# Mutations in a minibinder against a BON domain protein

A helical histidine, flanked by a glycine and backed by a nearby β-strand, marked the site examined on the BON domain protein of Stratiformator vulcanicus.

Target sequence, possibly one domain of the protein: MDGDYLFRKTAWMEMCGMTDTLEPKSLVEDIERHVRLRTGSEIQQLRITVDEERVVLEGCTTTFYNKQLAGHAAHKGLQGRSLANNICVN

Starting 63-residue minibinder: SEAFLGISFPKKYGKLSKKTAEKIAKIVEQILGIYVSDWYIWEDEENYTLAIVLDLDKPAPPQ

A model of the two together, with the target as the first chain:
Amino acid sequence: MDGDYLFRKTAWMEMCGMTDTLEPKSLVEDIERHVRLRTGSEIQQLRITVDEERVVLEGCTTTFYNKQLAGHAAHKGLQGRSLANNICVN
Amino acid sequence: SEAFLGISFPKKYGKLSKKTAEKIAKIVEQILGIYVSDWYIWEDEENYTLAIVLDLDKPAPPQ
Repeated sequence: MDGDYLFRKTAWMEMCGMTDTLEPKSLVEDIERHVRLRTGSEIQQLRITVDEERVVLEGCTTTFYNKQLAGHAAHKGLQGRSLANNICVN
Repeated sequence: SEAFLGISFPKKYGKLSKKTAEKIAKIVEQILGIYVSDWYIWEDEENYTLAIVLDLDKPAPPQ
């Protein structure tokens, strides 16, 4: 009866987010949400990449002000990572 | 109420250290007379940028 009660069948570790949901994907979603809120969704083609070392912002906007707001929004969620703000102005 | 200031440094002149960034933020605070509540560094392909957050409701401390 191994398949009925095995730890792997519960997928408990996956559902607890011990892999992606607590680190890269959840952080990407949180940062994207904050960036879009702060910039009024004025960053075109916004892409956020997260690994253990850094957060990378990509996209295009028309003002340095929007690029700075995006960077500020992302800064609050870095969780010890560095920030690469590659948003293009214009 | 917050204000943001960005100072960009071309990477071709070398890395912007945290120690140098802190000194610059303190100088900005004293010159403006406005409390700096945070500062941090980000980068793009050409520049390091020192971002400085100013709390417009608080004066700079006497330092």

That histidine, target His72, initially touched binder Phe4 in strand 1 and hydrogen-bonded to binder Tyr40 in strand 2. Binder Glu43 paired its backbone with the target strand at Leu83 and Asn85. Each round mutated the best design so far, termed the reference. All structures and changes in binding were computed, not measured.

## Round 1: p.Ser8Ile

For the p.Ser8Ile variant, predicted affinity stayed about level with the starting design, which remained the reference. Neither side chain at this strand 1 position held a steady contact with the target.

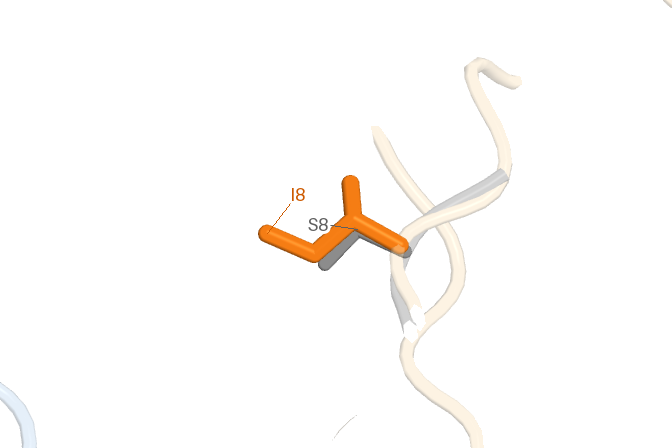
The p.Ser8Ile site, with the old binder laid onto the new pose (old side chain gray, new orange; target residues, blue elsewhere, were too distant to draw). In every panel, a dashed line is a polar contact in that particular model; the description keeps to bonds found in a majority of the models.

## Round 2: p.Trp42Glu

The p.Trp42Glu form was predicted to perform better than the reference and replaced it. In strand 2, tryptophan had spanned target Gln68, Gly71, Leu83 and Asn85. Glutamate kept the last two and hydrogen-bonded to Asn85, suggesting that a slimmer acceptor suited this amide. Binder Phe4 reached target Gln68 and binder Asp38 engaged target His72, while binder Tyr40 lost its original hydrogen bond and binder Asp44 its salt bridge to target Lys67.

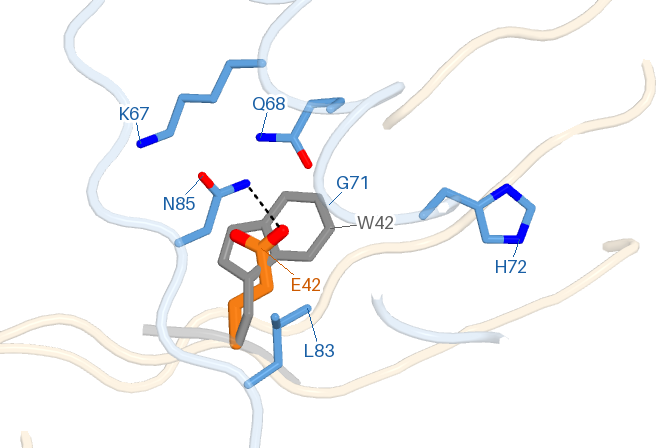
The p.Trp42Glu site with target Gln68, Gly71, Leu83 and Asn85.

## Round 3: p.Gly6Asn and p.Tyr40Phe

With p.Gly6Asn and p.Tyr40Phe, modelled binding was stronger than in the reference, and both were kept. Phe40 gave up tyrosine's hydrogen bonding to the target backbone but still lay against target Gly71, His72, His75 and Leu83, a patch that plausibly suited a nonpolar ring. Asn6 grazed target Gln68, where glycine had made no steady contact. Neither mutation could be credited alone.

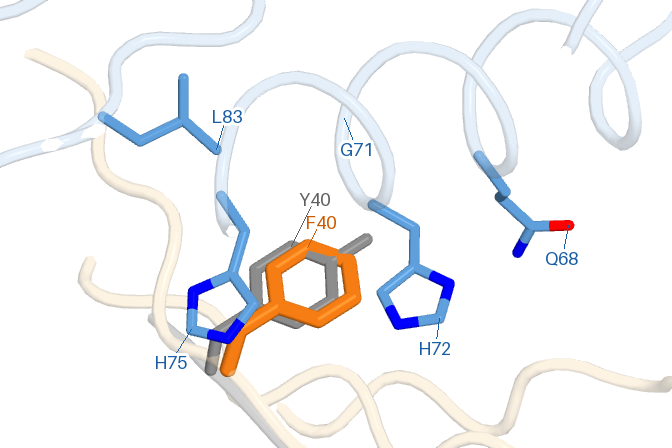
The p.Tyr40Phe site with target Gln68, Gly71, His72, His75 and Leu83.

## Round 4: p.Pro61Lys

For p.Pro61Lys, computed affinity was essentially unchanged, and the reference stood. This binder loop position made no lasting target contact as either proline or lysine.

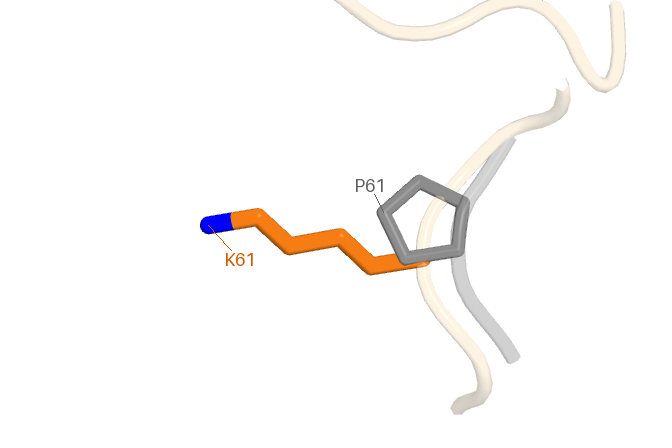
The p.Pro61Lys site, with no target residue near enough to draw.

## Round 5: p.Asn6Tyr and p.Glu43Ile

The form carrying p.Asn6Tyr and p.Glu43Ile was predicted to perform far worse than the reference and was dropped. Tyr6 hydrogen-bonded to target His72 instead of grazing Gln68, and Ile43 kept the backbone pairing with target Leu83 while touching Ser82. The binder shifted, separating its Glu2 from target Arg38 and its Phe4 from target Tyr65 and Gln68. New contacts with target His75, Leu78 and Gly80 apparently did not compensate.

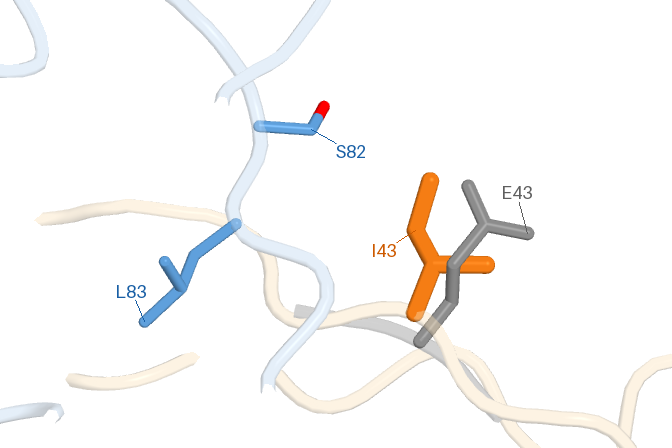
The p.Glu43Ile site with target Ser82 and Leu83, the old binder laid onto the new pose.

## Round 6: p.Ile41Trp

In the p.Ile41Trp variant, predicted binding was stronger, making it the new reference. Both residues merely brushed target Leu83, so direct contacts did not explain the gain. The binder's Glu2 gained a backbone hydrogen bond to target Tyr65 and its Glu43 met target Ala84, possibly reflecting a subtle reseating of the strands.

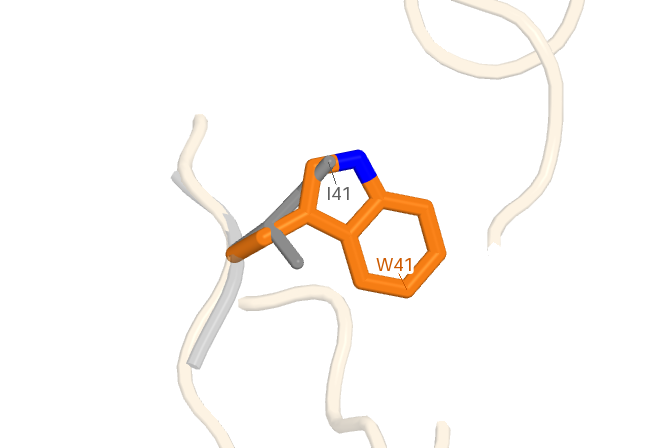
The p.Ile41Trp site, with no target residue within drawing range.

## Round 7: p.Glu43Val

For p.Glu43Val, expected affinity stayed about level, and glutamate was retained. Valine preserved backbone pairing with target Leu83 but lost the pairing with Asn85 and the contact with Ala84, which therefore seemed dispensable.

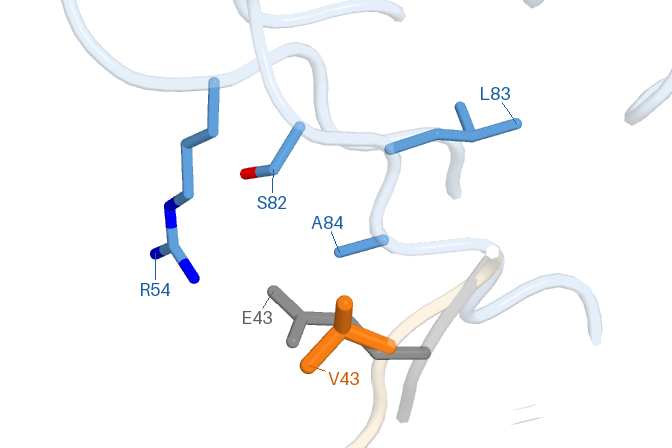
The p.Glu43Val site with target Arg54, Ser82, Leu83 and Ala84.

## Round 8: p.Glu2Phe

The p.Glu2Phe form was predicted to perform on a par with the reference and was not adopted. The backbone hydrogen bond to target Tyr65 survived, but the salt bridge to target Arg38 did not. Binder Asp38 exchanged packing against target His72 for a salt bridge with target Lys76, perhaps offsetting the loss.

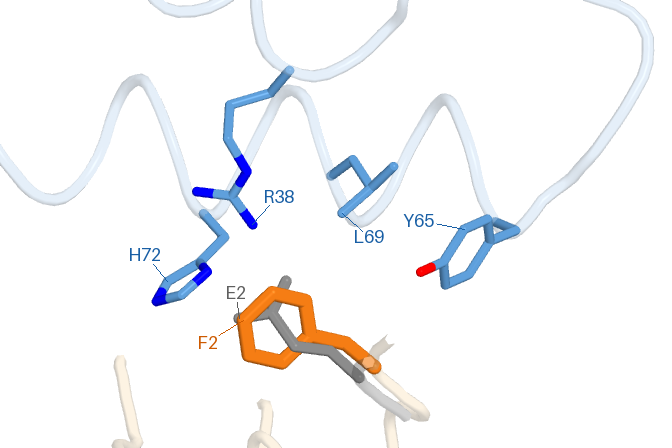
The p.Glu2Phe site with target Arg38, Tyr65, Leu69 and His72.

## Round 9: p.Phe4Asn and p.Asp38Gly

With p.Phe4Asn and p.Asp38Gly, computed binding was far weaker than in the reference, and both were discarded. Phe4 had covered target Tyr65, Gln68, Leu69 and His72, and Asp38 had hydrogen-bonded to that histidine. The variant could not be placed reliably, plausibly because both holds on the helix were removed together.

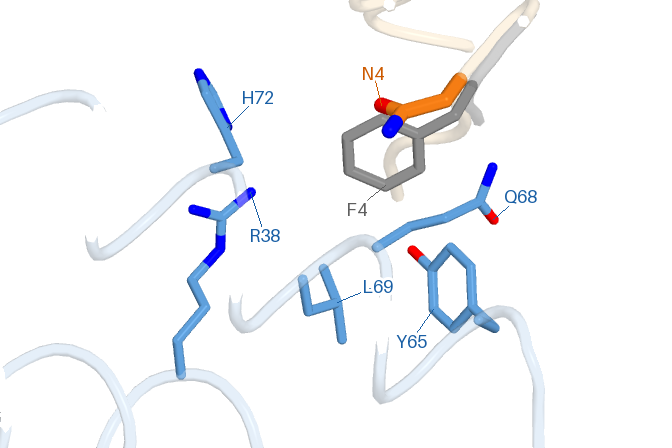
The p.Phe4Asn site laid onto the earlier pose, with target Tyr65, Gln68, Leu69 and His72.

## Round 10: p.Glu42Trp

For the p.Glu42Trp reversion, predicted affinity fell sharply, and glutamate stayed. Tryptophan added contacts with target Lys67, Gln68 and Gly71 but forfeited the hydrogen bond to target Asn85, and binder Phe40 parted from target Leu83. The broader surface apparently could not repay those losses.

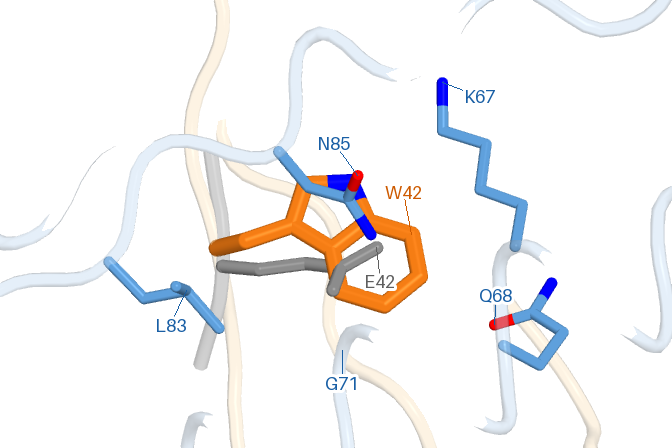
The p.Glu42Trp site with target Lys67, Gln68, Gly71, Leu83 and Asn85.

## Round 11: p.Ser8Ile and p.Ala51Leu

The form combining p.Ser8Ile and p.Ala51Leu was predicted to outperform the reference and succeeded it. From strand 3, Leu51 reached target Gln68, which alanine had not. The binder's Glu2 lost its bond to target Tyr65, and its Glu43 released target Ala84 and Asn85. Because Ile8 remained out of contact and had been neutral alone, leucine was the likelier contributor.

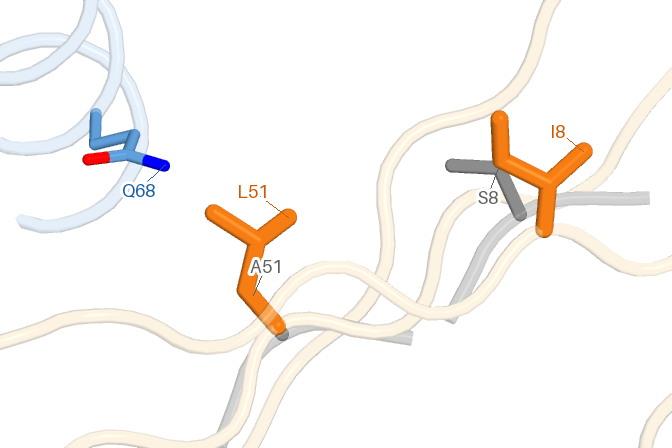
The p.Ala51Leu and p.Ser8Ile sites with target Gln68.

## Round 12: p.Trp39Asp

In the p.Trp39Asp variant, modelled binding was weaker, so the reference was kept. Both residues only skimmed target His75, and the contacts lost in the previous round returned, leaving the decline unexplained by the interface. Aspartate, a poor strand former, may have destabilized binder strand 2.

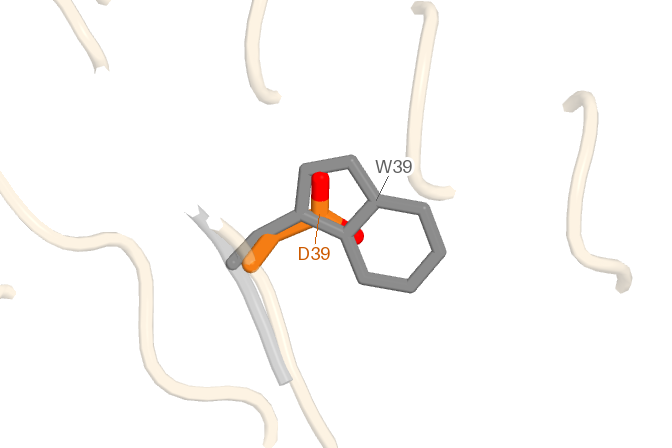
The p.Trp39Asp site, with no target residue close enough to show.

## Round 13: p.Glu42Lys

For p.Glu42Lys, predicted affinity dropped steeply, and the mutation was rejected. Glutamate had rested against target Leu83 and Asn85, whereas the lysine variant yielded no dependable pose. Lysine reversed the charge and could not accept a hydrogen bond from Asn85; either change may have mattered.

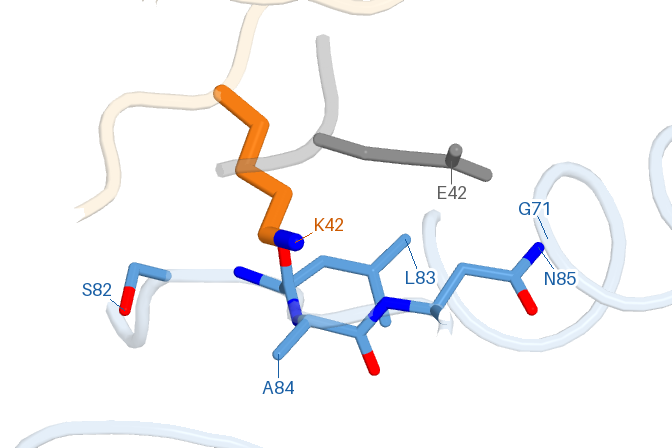
The p.Glu42Lys site laid onto the earlier pose, with target Gly71, Leu83, Ala84 and Asn85.

## Round 14: p.Leu51Val

The p.Leu51Val form was predicted to perform worse than the reference, and leucine was retained. The shorter valine lost touch with target Gln68. Gains elsewhere, at target Tyr65, His75 and Ala84, seemed insufficient, supporting the inference that reach mattered at binder position 51.

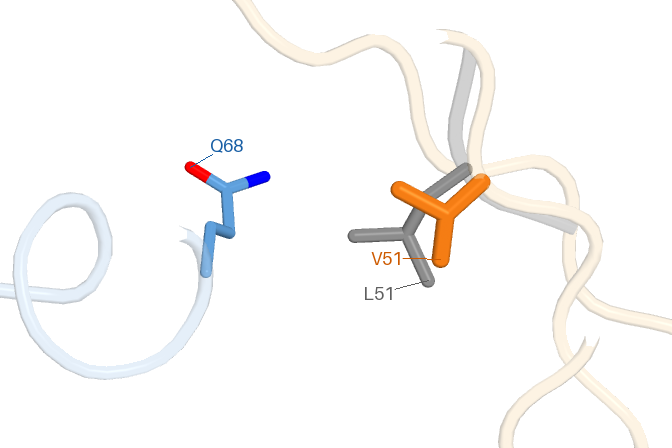
The p.Leu51Val site with target Gln68.

## Round 15: p.Glu42Arg

In the p.Glu42Arg variant, computed binding was far weaker, leaving the reference in place. No trustworthy pose emerged to compare with glutamate's hold on target Leu83 and Asn85. Like lysine and tryptophan, arginine offered neither a negative charge nor a side-chain acceptor, a possible common cause.

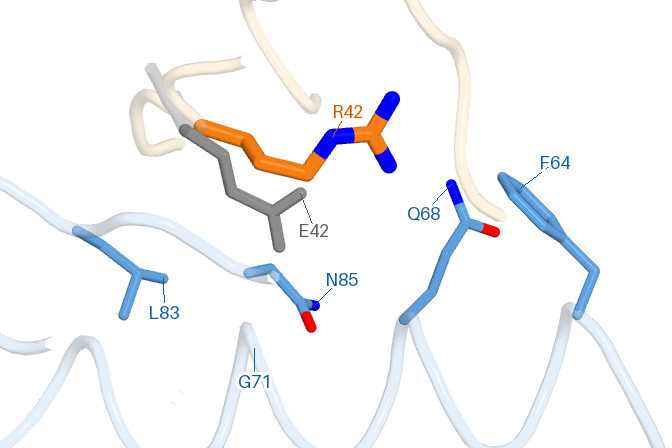
The p.Glu42Arg site with target Phe64, Gln68, Gly71, Leu83 and Asn85.

## Round 16: p.Asn6Glu and p.Val53Thr

With p.Asn6Glu and p.Val53Thr, expected affinity fell far below that of the reference, and neither was kept. By this stage Asn6 hydrogen-bonded to target Gln68, and Val53 in strand 3 lay against target His72. The variant's placement was uncertain. The added charge, the hydroxyl replacing a methyl group, or both could have been responsible.

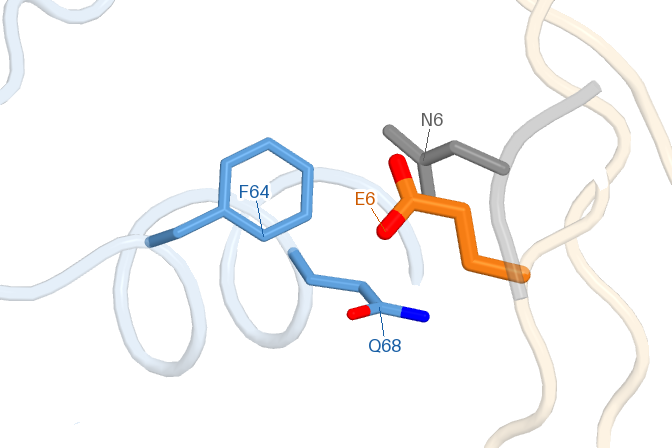
The p.Asn6Glu site with target Phe64 and Gln68.

## Round 17: p.Leu51Phe and p.Val53Ala

The form bearing p.Leu51Phe and p.Val53Ala was predicted to perform far worse than the reference and was set aside. It lacked a reliable pose. Phenylalanine may have crowded target Gln68 where leucine had fitted, and alanine may have left a gap at target His72, but the effects were not separated.

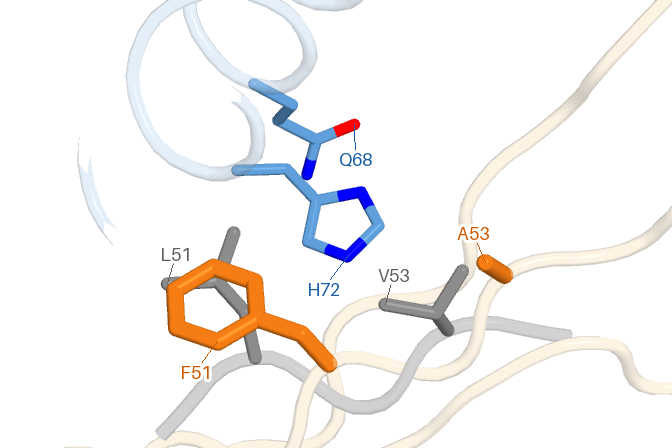
The p.Leu51Phe and p.Val53Ala sites with target Gln68 and His72.

## Final design and target preferences

The best design arose in round 11 and was predicted to bind far better than the start, with a confidently modelled interface. It carried p.Gly6Asn, p.Ser8Ile, p.Tyr40Phe, p.Ile41Trp, p.Trp42Glu and p.Ala51Leu.

Final sequence: SEAFLNIIFPKKYGKLSKKTAEKIAKIVEQILGIYVSDWFWEEDEENYTLLIVLDLDKPAPPQ

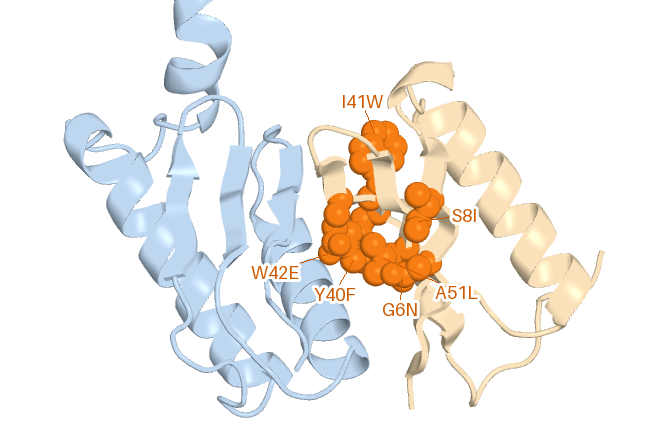
The final complex, with the target pale blue, the binder pale orange and side chains differing from the start as orange spheres.

The predictions favored nonpolar cover for the target helix: aromatic binder Phe4 and Phe40 around target His72, binder Val53 against that histidine, and binder Leu51 reaching target Gln68. Polar contacts bordered this core, joining binder Asn6 to target Gln68 and binder Asp38 to target His72 and Lys76. Of these binder positions, only 51 was mutated alone.

At the target strand, the predictions favored backbone pairing from binder position 43 to Leu83 and, most clearly, a glutamate at binder position 42 hydrogen-bonded to Asn85. They also preferred tryptophan at binder positions 39 and 41 despite minimal contact, whereas the single mutations at 2, 8, 43 and 61 made little difference. They disfavored tryptophan or a positive charge at 42, valine at 51, aspartate at 39, and paired mutations that stripped or reshaped the binder's packing around target Gln68 and His72.